An asparagine in a loop of the target, an ImmA/IrrE family metallo-endopeptidase from Paenibacillus, sits at the centre of this site, meeting both a helix and a strand of an 89-residue minibinder. All the structures and binding outcomes here are computed, and none has been measured.

The target sequence is MQEVDELVKDLVKNHGTNDPFMIADQKNIQIIYEPLGTVFGYFHTYKRIPFIHLNNLLDDYLLRYVCAHELGHAIKHRHVNTPFLKRSTLFSVDKIEREAHEFAVHLLTNGFSPEIGESLSSFLCRHGVPKEMSRYY

The starting binder is MRVIIDLHVDPRRRGIVSMNLTRALVAVLAKGTGLAKAITELHIIVPEELPPPDEPNITIEATVEPDDPDLAERVRQQIQQIADDVAAQ

Here is the predicted structure of the unmutated complex.
């Protein structure tokens, strides 16, 4: 069992939801929407207060995934400010970004399983996980 | 290719410098022009506990593609200049 599965399970249990926006709110994580061009979002802390910045040019589907990704940084990588870049390559993603993706995918799918006969791709899509992120499931 | 920029900022200003540095680097990445197009990953590391005075207290790590040492050095110099400007504020 991956460490991220236990973390997510505890998180969902403690907050009563898998919605990254609601979890961030309950954790007093500040969410700021702003234009960020080719940056999907980023996380940083200031005076020990965590902030999640989301690119306001993204549609609601991608925003939810990006929020989950940045929440992963807020929980696992509080000492690292790491922008989520649109241009990142599939095989150059380092451990910190991989962990944030794994967190996001597990969070968004927590408490659900594919229906009989449902493809993994279809299952992930209806839970807000972009197709290209299925490798983190 | 990985580039690393180590900073020794005034410990009393580390919080504000790290925030301003993050915002400045994100602004460059958001434009996605010039040398910033070569940056595929960037981390600004701010250890929770203040390190000893002889160790860096902010580290910037960037991944530069393609693997071209001259390109990587130009990117490092640009990041270093941004960091110096922010720290001087």
């Amino acid at each position: 069992m991956q460490e991220v599965d236990e973390l997510v399970k505890d998180l969902v249990k403690n907050h009563g939801t898998n919605d990254p926006f609601m979890i961030a709110d309950q954790k007093n994580i500040q969410i700021i929407y702003e234009p960020l061009g080719t940056v999907f979002g980023y996380f940083h802390t200031y005076k020990r207060i965590p902030f999640i910045h989301l690119n306001n040019l993204l549609d609601d589907y991608l925003l939810r995934y990006v929020c989950a990704h940045e929440l992963g940084h807020a929980i696992k990588h509080r000492h690292v400010n790491t922008p989520f870049l649109k241009r990142s390559t599939l095989f150059s993603v380092d451990k910190i970004e991989r962990e944030a993706h794994e967190f996001a995918v597990h969070l968004l799918t927590n408490g659900f399983s594919p229906e009989i006969g449902e493809s993994l791709s279809s299952f992930l899509c209806r839970h807000g996980v972009p197709k290209e992120m299925s490798r983190y499931y | 290719m990985r580039v690393i920029i180590d900073l020794h900022v005034d410990p009393r200003r580390r919080g504000i410098v790290s925030m301003n540095l993050t915002r400045a680097l994100v602004a460059v990445l958001a434009k996605g022009t010039g040398l910033a197009k070569a940056i595929t990953e960037l981390h600004i590391i701010v250890p929770e506990e203040l390190p000893p005075p002889d160790e860096p207290n902010i580290t910037i790590e960037a991944t530069v593609e393609p693997d071209d040492p001259d390109l990587a050095e130009r990117v490092r110099q640009q990041i270093q200049q941004i960091a110096d400007d922010v720290a001087a504020q």

That asparagine is N81. The binder's first helix runs past the target's Y46, Y42, N81 and P83 to T38, while its second strand follows the target's loop around N81 and also reaches D94. The starting binder is our first working design.

The first trial is L29A+L42I+I45L, and the predicted outcome is a loss of affinity. Alanine at helix position 29 keeps the backbone hydrogen bond to target T38 but cannot reach P83 and L85 as leucine does. On the binder's strand, I42 only grazes target P83, while L45 still covers V80. Thinner hydrophobic packing is a plausible cause.

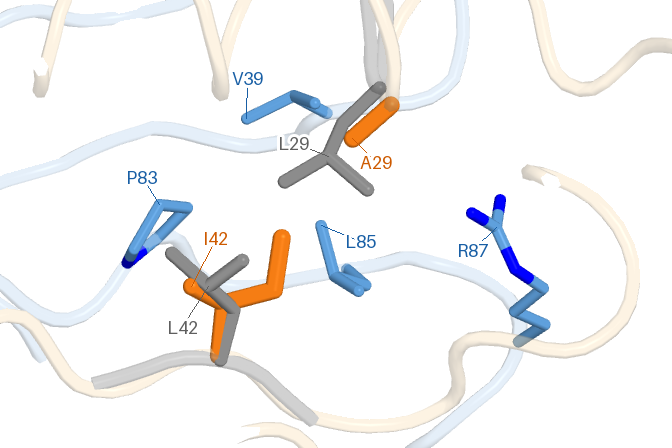
L29A and L42I near target P83 and L85, with old side chains gray, new ones orange and target residues blue. These views use one predicted model apiece and draw its polar contacts as dashes; the text goes by what most predictions agree on, which may be fewer bonds.

As for V26S+V46Y+P47V, the binder ends up binding far worse in the model, with no reliable placement. Binder V26 normally rests against target Y42 and P83, a greasy spot ill suited to serine. The other mutations fall where the binder's V46 backbone bonds to target H79, so either region could be responsible.

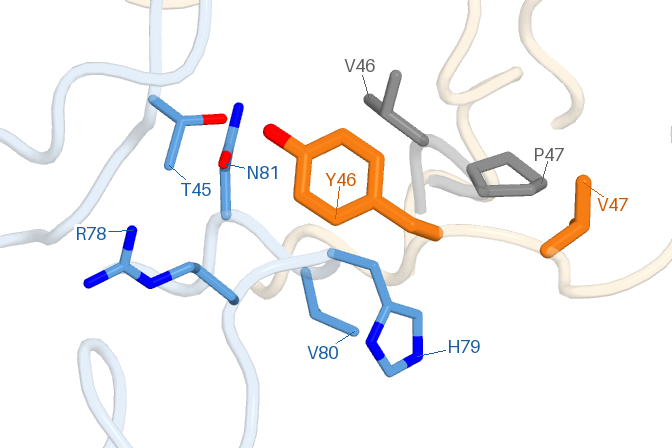
V46Y and P47V laid onto the earlier design's pose, near target H79 and V80.

When I16L+H43R+A88N is examined, the computed result is rough parity with the working design, which stays unchanged. Arginine at strand position 43 trades histidine's hydrogen bond to target D94 for a salt bridge, keeping V80 and I96 but losing T82. Binder L16 loosens its hold on target Y46, and position 88 stays clear of the interface. Gains and losses may cancel.

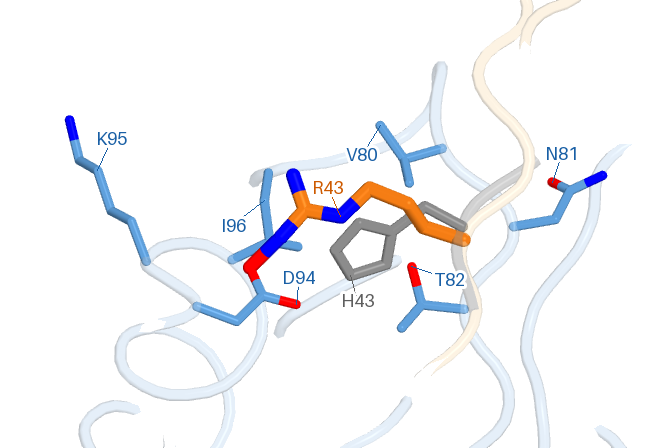
H43R among target V80, T82, D94 and I96.

For L42F+I44Y, the prediction is a loss of affinity. Both aromatics keep their strand contacts, with target P83 and N81 respectively, and the tyrosine adds a hydrogen bond to N81. Elsewhere, though, binder I16 leaves target Y46, V26 leaves P83, and E41 stops resting against D94. The added bulk may shift the whole binder.

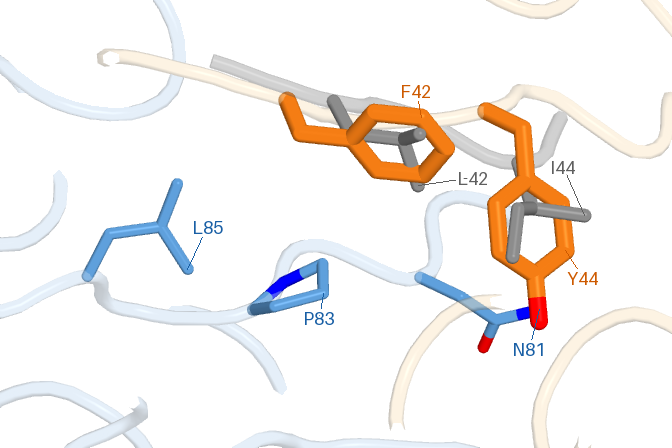
I44Y and L42F beside target N81, P83 and L85.

With T22N+A30L, the modelled binder ends up binding far worse and cannot be positioned with confidence. Binder T22 ordinarily touches target Y42 and hydrogen-bonds to N81, while A30 lies against L36 and bonds backbone to backbone with T38. Such a close approach may leave no room for leucine, though the asparagine could also be at fault.

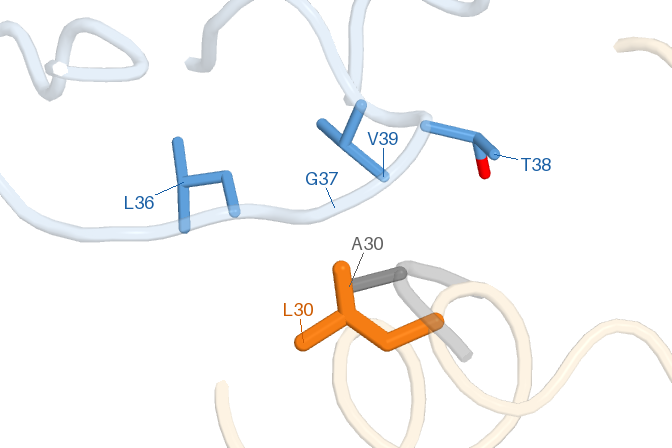
A30L beside target L36, G37 and T38.

The E41M+I44Q+V46L variant comes next, and its computed binding falls far below the working design's, again without a trustworthy complex. These mutations replace the binder's hydrogen-bond partner for the target D94 backbone and both residues whose backbones bond to N81 and H79. Losing the β-branched side chains at 44 and 46 might destabilize that extended stretch.

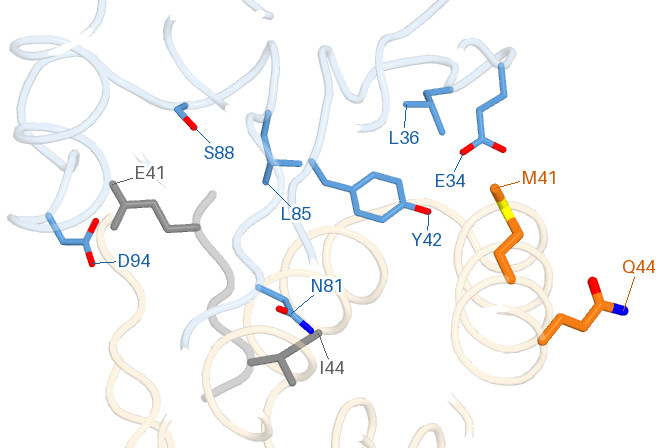
E41M and I44Q laid onto the earlier design's pose, near target N81 and D94.

For R2I+R23E+A36G, the predicted outcome is a large loss, with no dependable binding mode. Binder R2 and R23 only brush target D94 and Y42, and A36 bonds to R87 through its backbone. Those light contacts don't explain the collapse, although the charge changes or a floppier loop might.

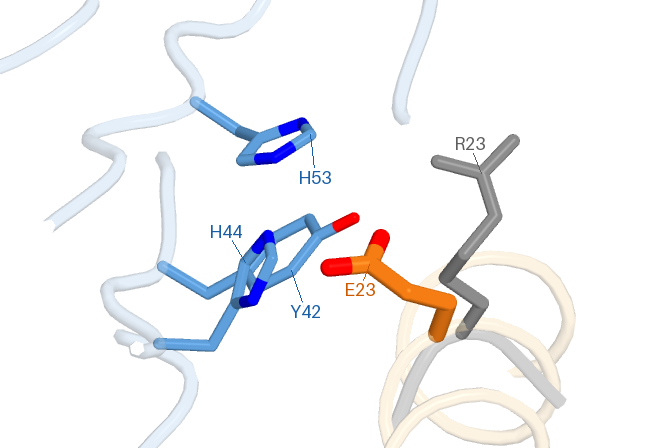
R23E laid onto the earlier design's pose, near target Y42, H44 and H53.

As for N20R+V46I+A87L, the binder ends up with better predicted binding, and this becomes the working design. Binder I46, still β-branched, preserves the backbone bond to target H79. Positions 20 and 87, both helical, make no lasting target contact before or after. Arginine and leucine suit helices well, but the contacts don't account for the gain.

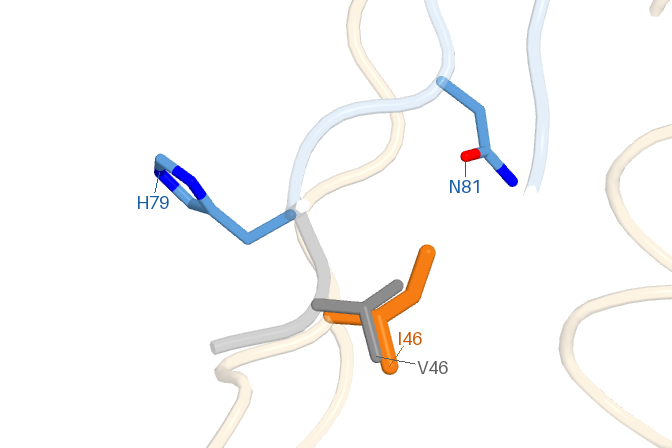
V46I beside target H79 and N81.

Testing R2K+V26A gives a computed result far below the working design. By now binder R2, on the first strand, forms a salt bridge with target D94, which lysine fails to maintain despite its charge. Alanine at 26 still touches target Y42 but falls short of P83. Either loss could matter.

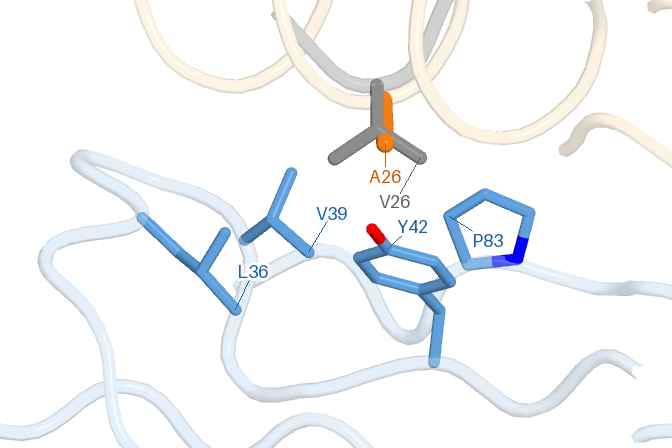
V26A between target Y42 and P83.

For R23K+L29Y, the prediction is a large loss of affinity. Binder K23 skims target Y42 just as arginine does. Tyrosine at 29 keeps the backbone bond to target T38 but gives up P83 and L85, and binder H43 loses a hydrogen bond to T82. The ring seems to fit poorly where leucine sits.

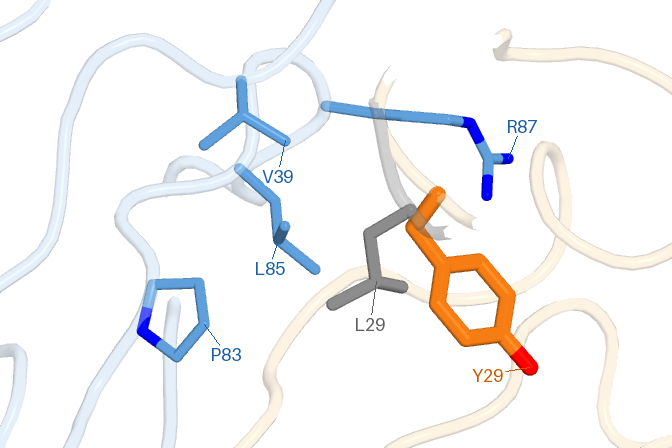
L29Y near target P83, L85 and R87.

With T22W+A30N+I45Q, the binder ends up binding far worse in the calculation, and its position is unresolved. Tryptophan is probably too large for threonine's place by target Y42 and N81. Binder position 30 again grows beside target L36 and T38, and 45 turns polar where isoleucine covers V80. Any of these could be enough.

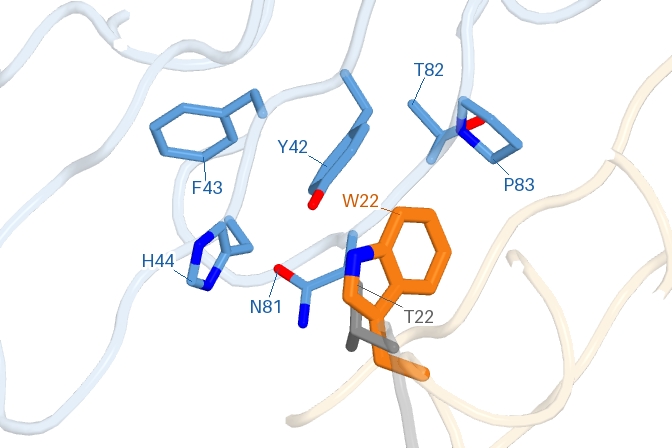
T22W near target Y42, N81 and P83.

When T22S+K37R is examined, the modelled result is a gain, and both mutations are carried forward. Serine at 22 keeps the hydrogen bond to target N81 but sheds threonine's packing, while the binder's loop residue 37 remains marginal to target R87. The new contacts are on the binder's strand: T40 meets target F91, and E41 meets V93 and regains its bond to the D94 backbone. A small resettling may explain the improvement.

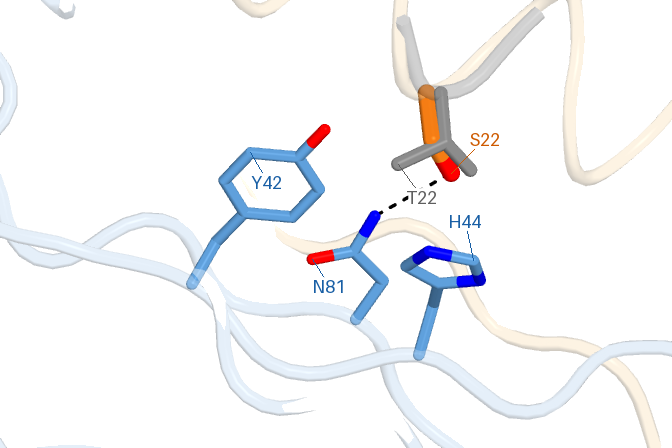
T22S beside target Y42, H44 and N81.

For R37E+A38Q+I44L, the predicted outcome is a large loss. Binder residues 37 and 38 make no stable target contact in this variant, and L44 keeps isoleucine's contacts with target N81. The helix appears to slip, however: binder S22 loses its bond to N81, and V26 and L29 both leave P83. New contacts with target T82, F84 and K86 evidently don't compensate.

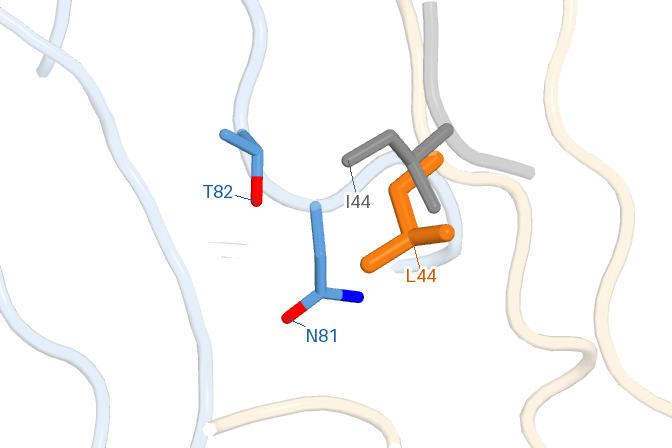
I44L beside target N81 and T82.

As for G15D+S22T+E41Q, the binder ends up binding better in the model, giving a new working design. Binder D15 rests against target Y46, which glycine hardly reaches, and the restored T22 recovers its packing against Y42 and N81. Glutamine at 41 keeps glutamate's contacts with target V93 and D94 without bringing a negative charge next to that aspartate. Binder L42 also returns to P83. All are sensible gains, but their shares can't be separated.

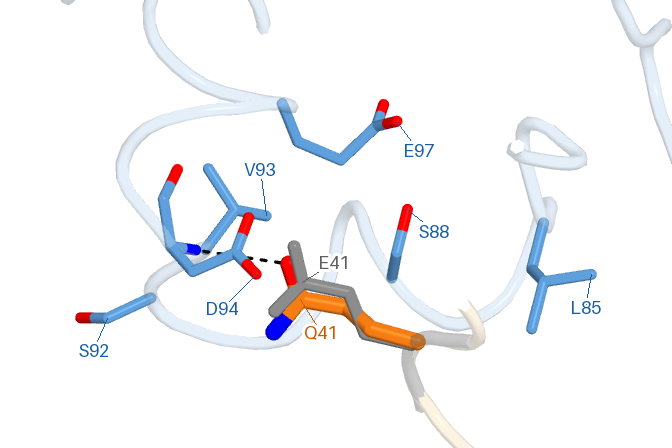
E41Q near target S92, V93 and D94.

For the S18D+A36V+Q41D variant, computed binding is far weaker than the working design's. Binder D18 gains hydrogen bonds to target H44 and N81, and V36 a backbone bond to R87. But the shorter D41 swaps the D94 backbone bond for one to S92 and puts like charges together again. The binder also loses its I16, T40 and L42 contacts with target Y46, F91 and P83, which may outweigh the extra hydrogen bonds.

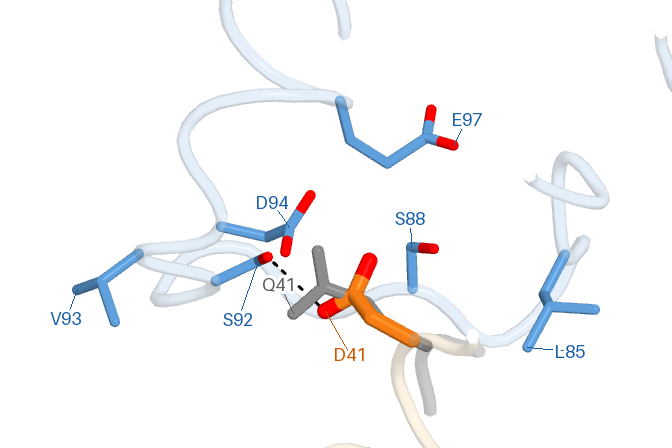
Q41D near target S92, D94 and E97.

For R23M+L29N+G32V, the prediction is essentially no change in affinity, and the working design stands. Binder N29 gives up target P83 but keeps L85 and the T38 backbone bond, and adds a hydrogen bond to R87. Valine at loop position 32 settles against target T38 and R87, while M23 stays peripheral. These additions may offset the lost leucine, which is evidently replaceable.

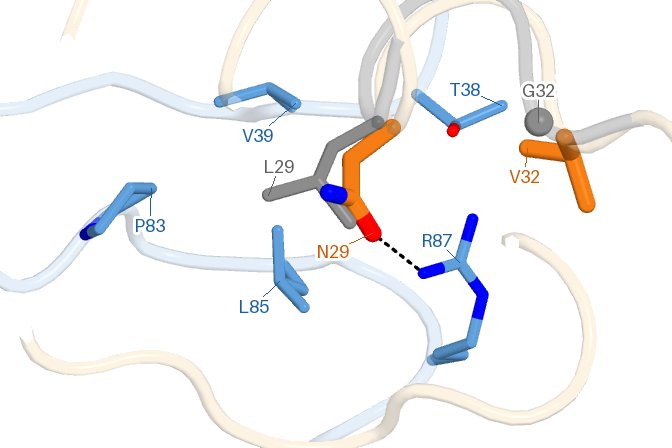
L29N and G32V near target T38, L85 and R87.

With T22S+V26F+I39Y, the binder ends up far worse in predicted binding, with no convincing docked structure. Serine at 22 has been tolerated before, so suspicion falls on the aromatics. Phenylalanine may overfill valine's space between target Y42 and P83, though tyrosine replacing binder I39, at the fringe of L85 and R87, could contribute.

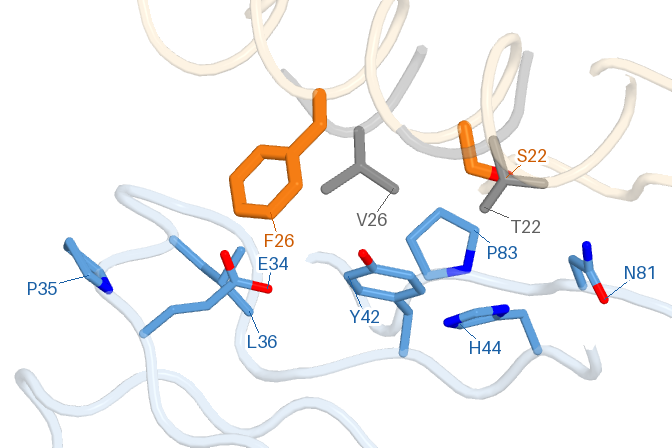
V26F and T22S laid onto the earlier design's pose, near target Y42, N81 and P83.

When R23A+G32M+A36L is examined, the computed result is about level with the working design, so it is not adopted. Binder M32 lies against target T38 and R87, L36 makes a backbone bond to R87, and A23 still just grazes Y42. This edge seems to accept larger side chains without rewarding them.

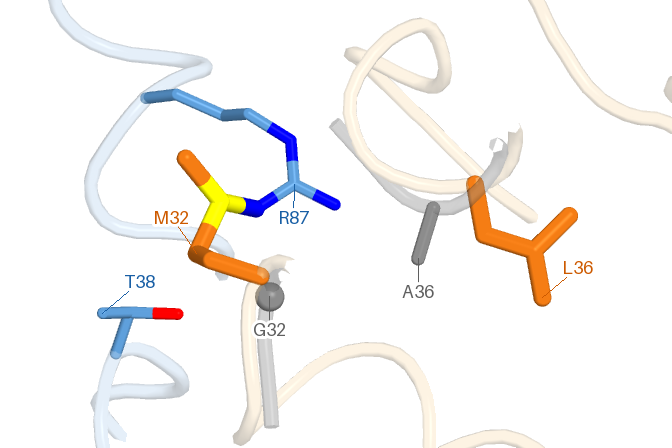
G32M and A36L beside target T38 and R87.

The best design overall comes from the G15D+S22T+E41Q trial. It differs from the start by G15D+N20R+K37R+E41Q+V46I+A87L and is predicted to bind far better, with a confidently modelled interface.

Its sequence is MRVIIDLHVDPRRRDIVSMRLTRALVAVLAKGTGLARAITQLHIIIPEELPPPDEPNITIEATVEPDDPDLAERVRQQIQQIADDVLAQ

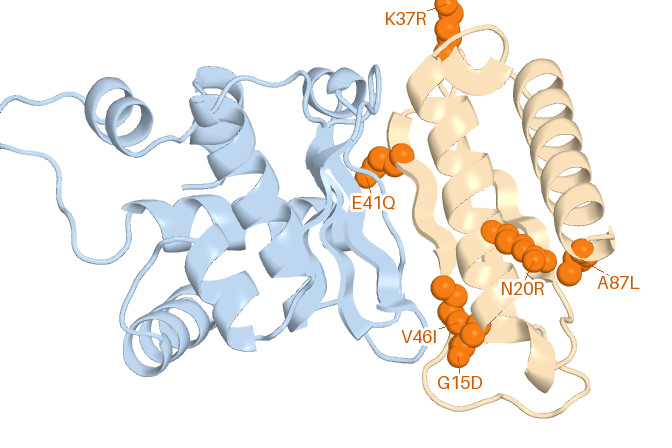
The final complex, with the target pale blue, the binder pale orange and side chains that differ from the start as orange spheres.

What the predictions favor, bearing in mind that mutations always come in groups, is a close fit on both sides of the target's N81 loop. On the binder's helix, that means threonine or serine at 22 to hydrogen-bond with N81, valine at 26 against Y42 and P83, and alanine at 30 by L36 and T38. Leucine suits 29, though asparagine passes alongside V32. Binder D15, I16 and M19 cover target Y46.

On and just beyond the binder's strand, the models favor β-branched residues at 44 and 46, whose backbones bond to target N81 and H79, with hydrophobic side chains at 42 and 45 over P83 and V80. Near target D94 they favor neutral glutamine at 41, histidine or arginine at 43, and probably arginine at 2. They argue against aromatics at binder positions 22, 26, 29 and 44, shrinking 26, enlarging 30, placing aspartate at 41, and buying new hydrogen bonds at the expense of existing packing.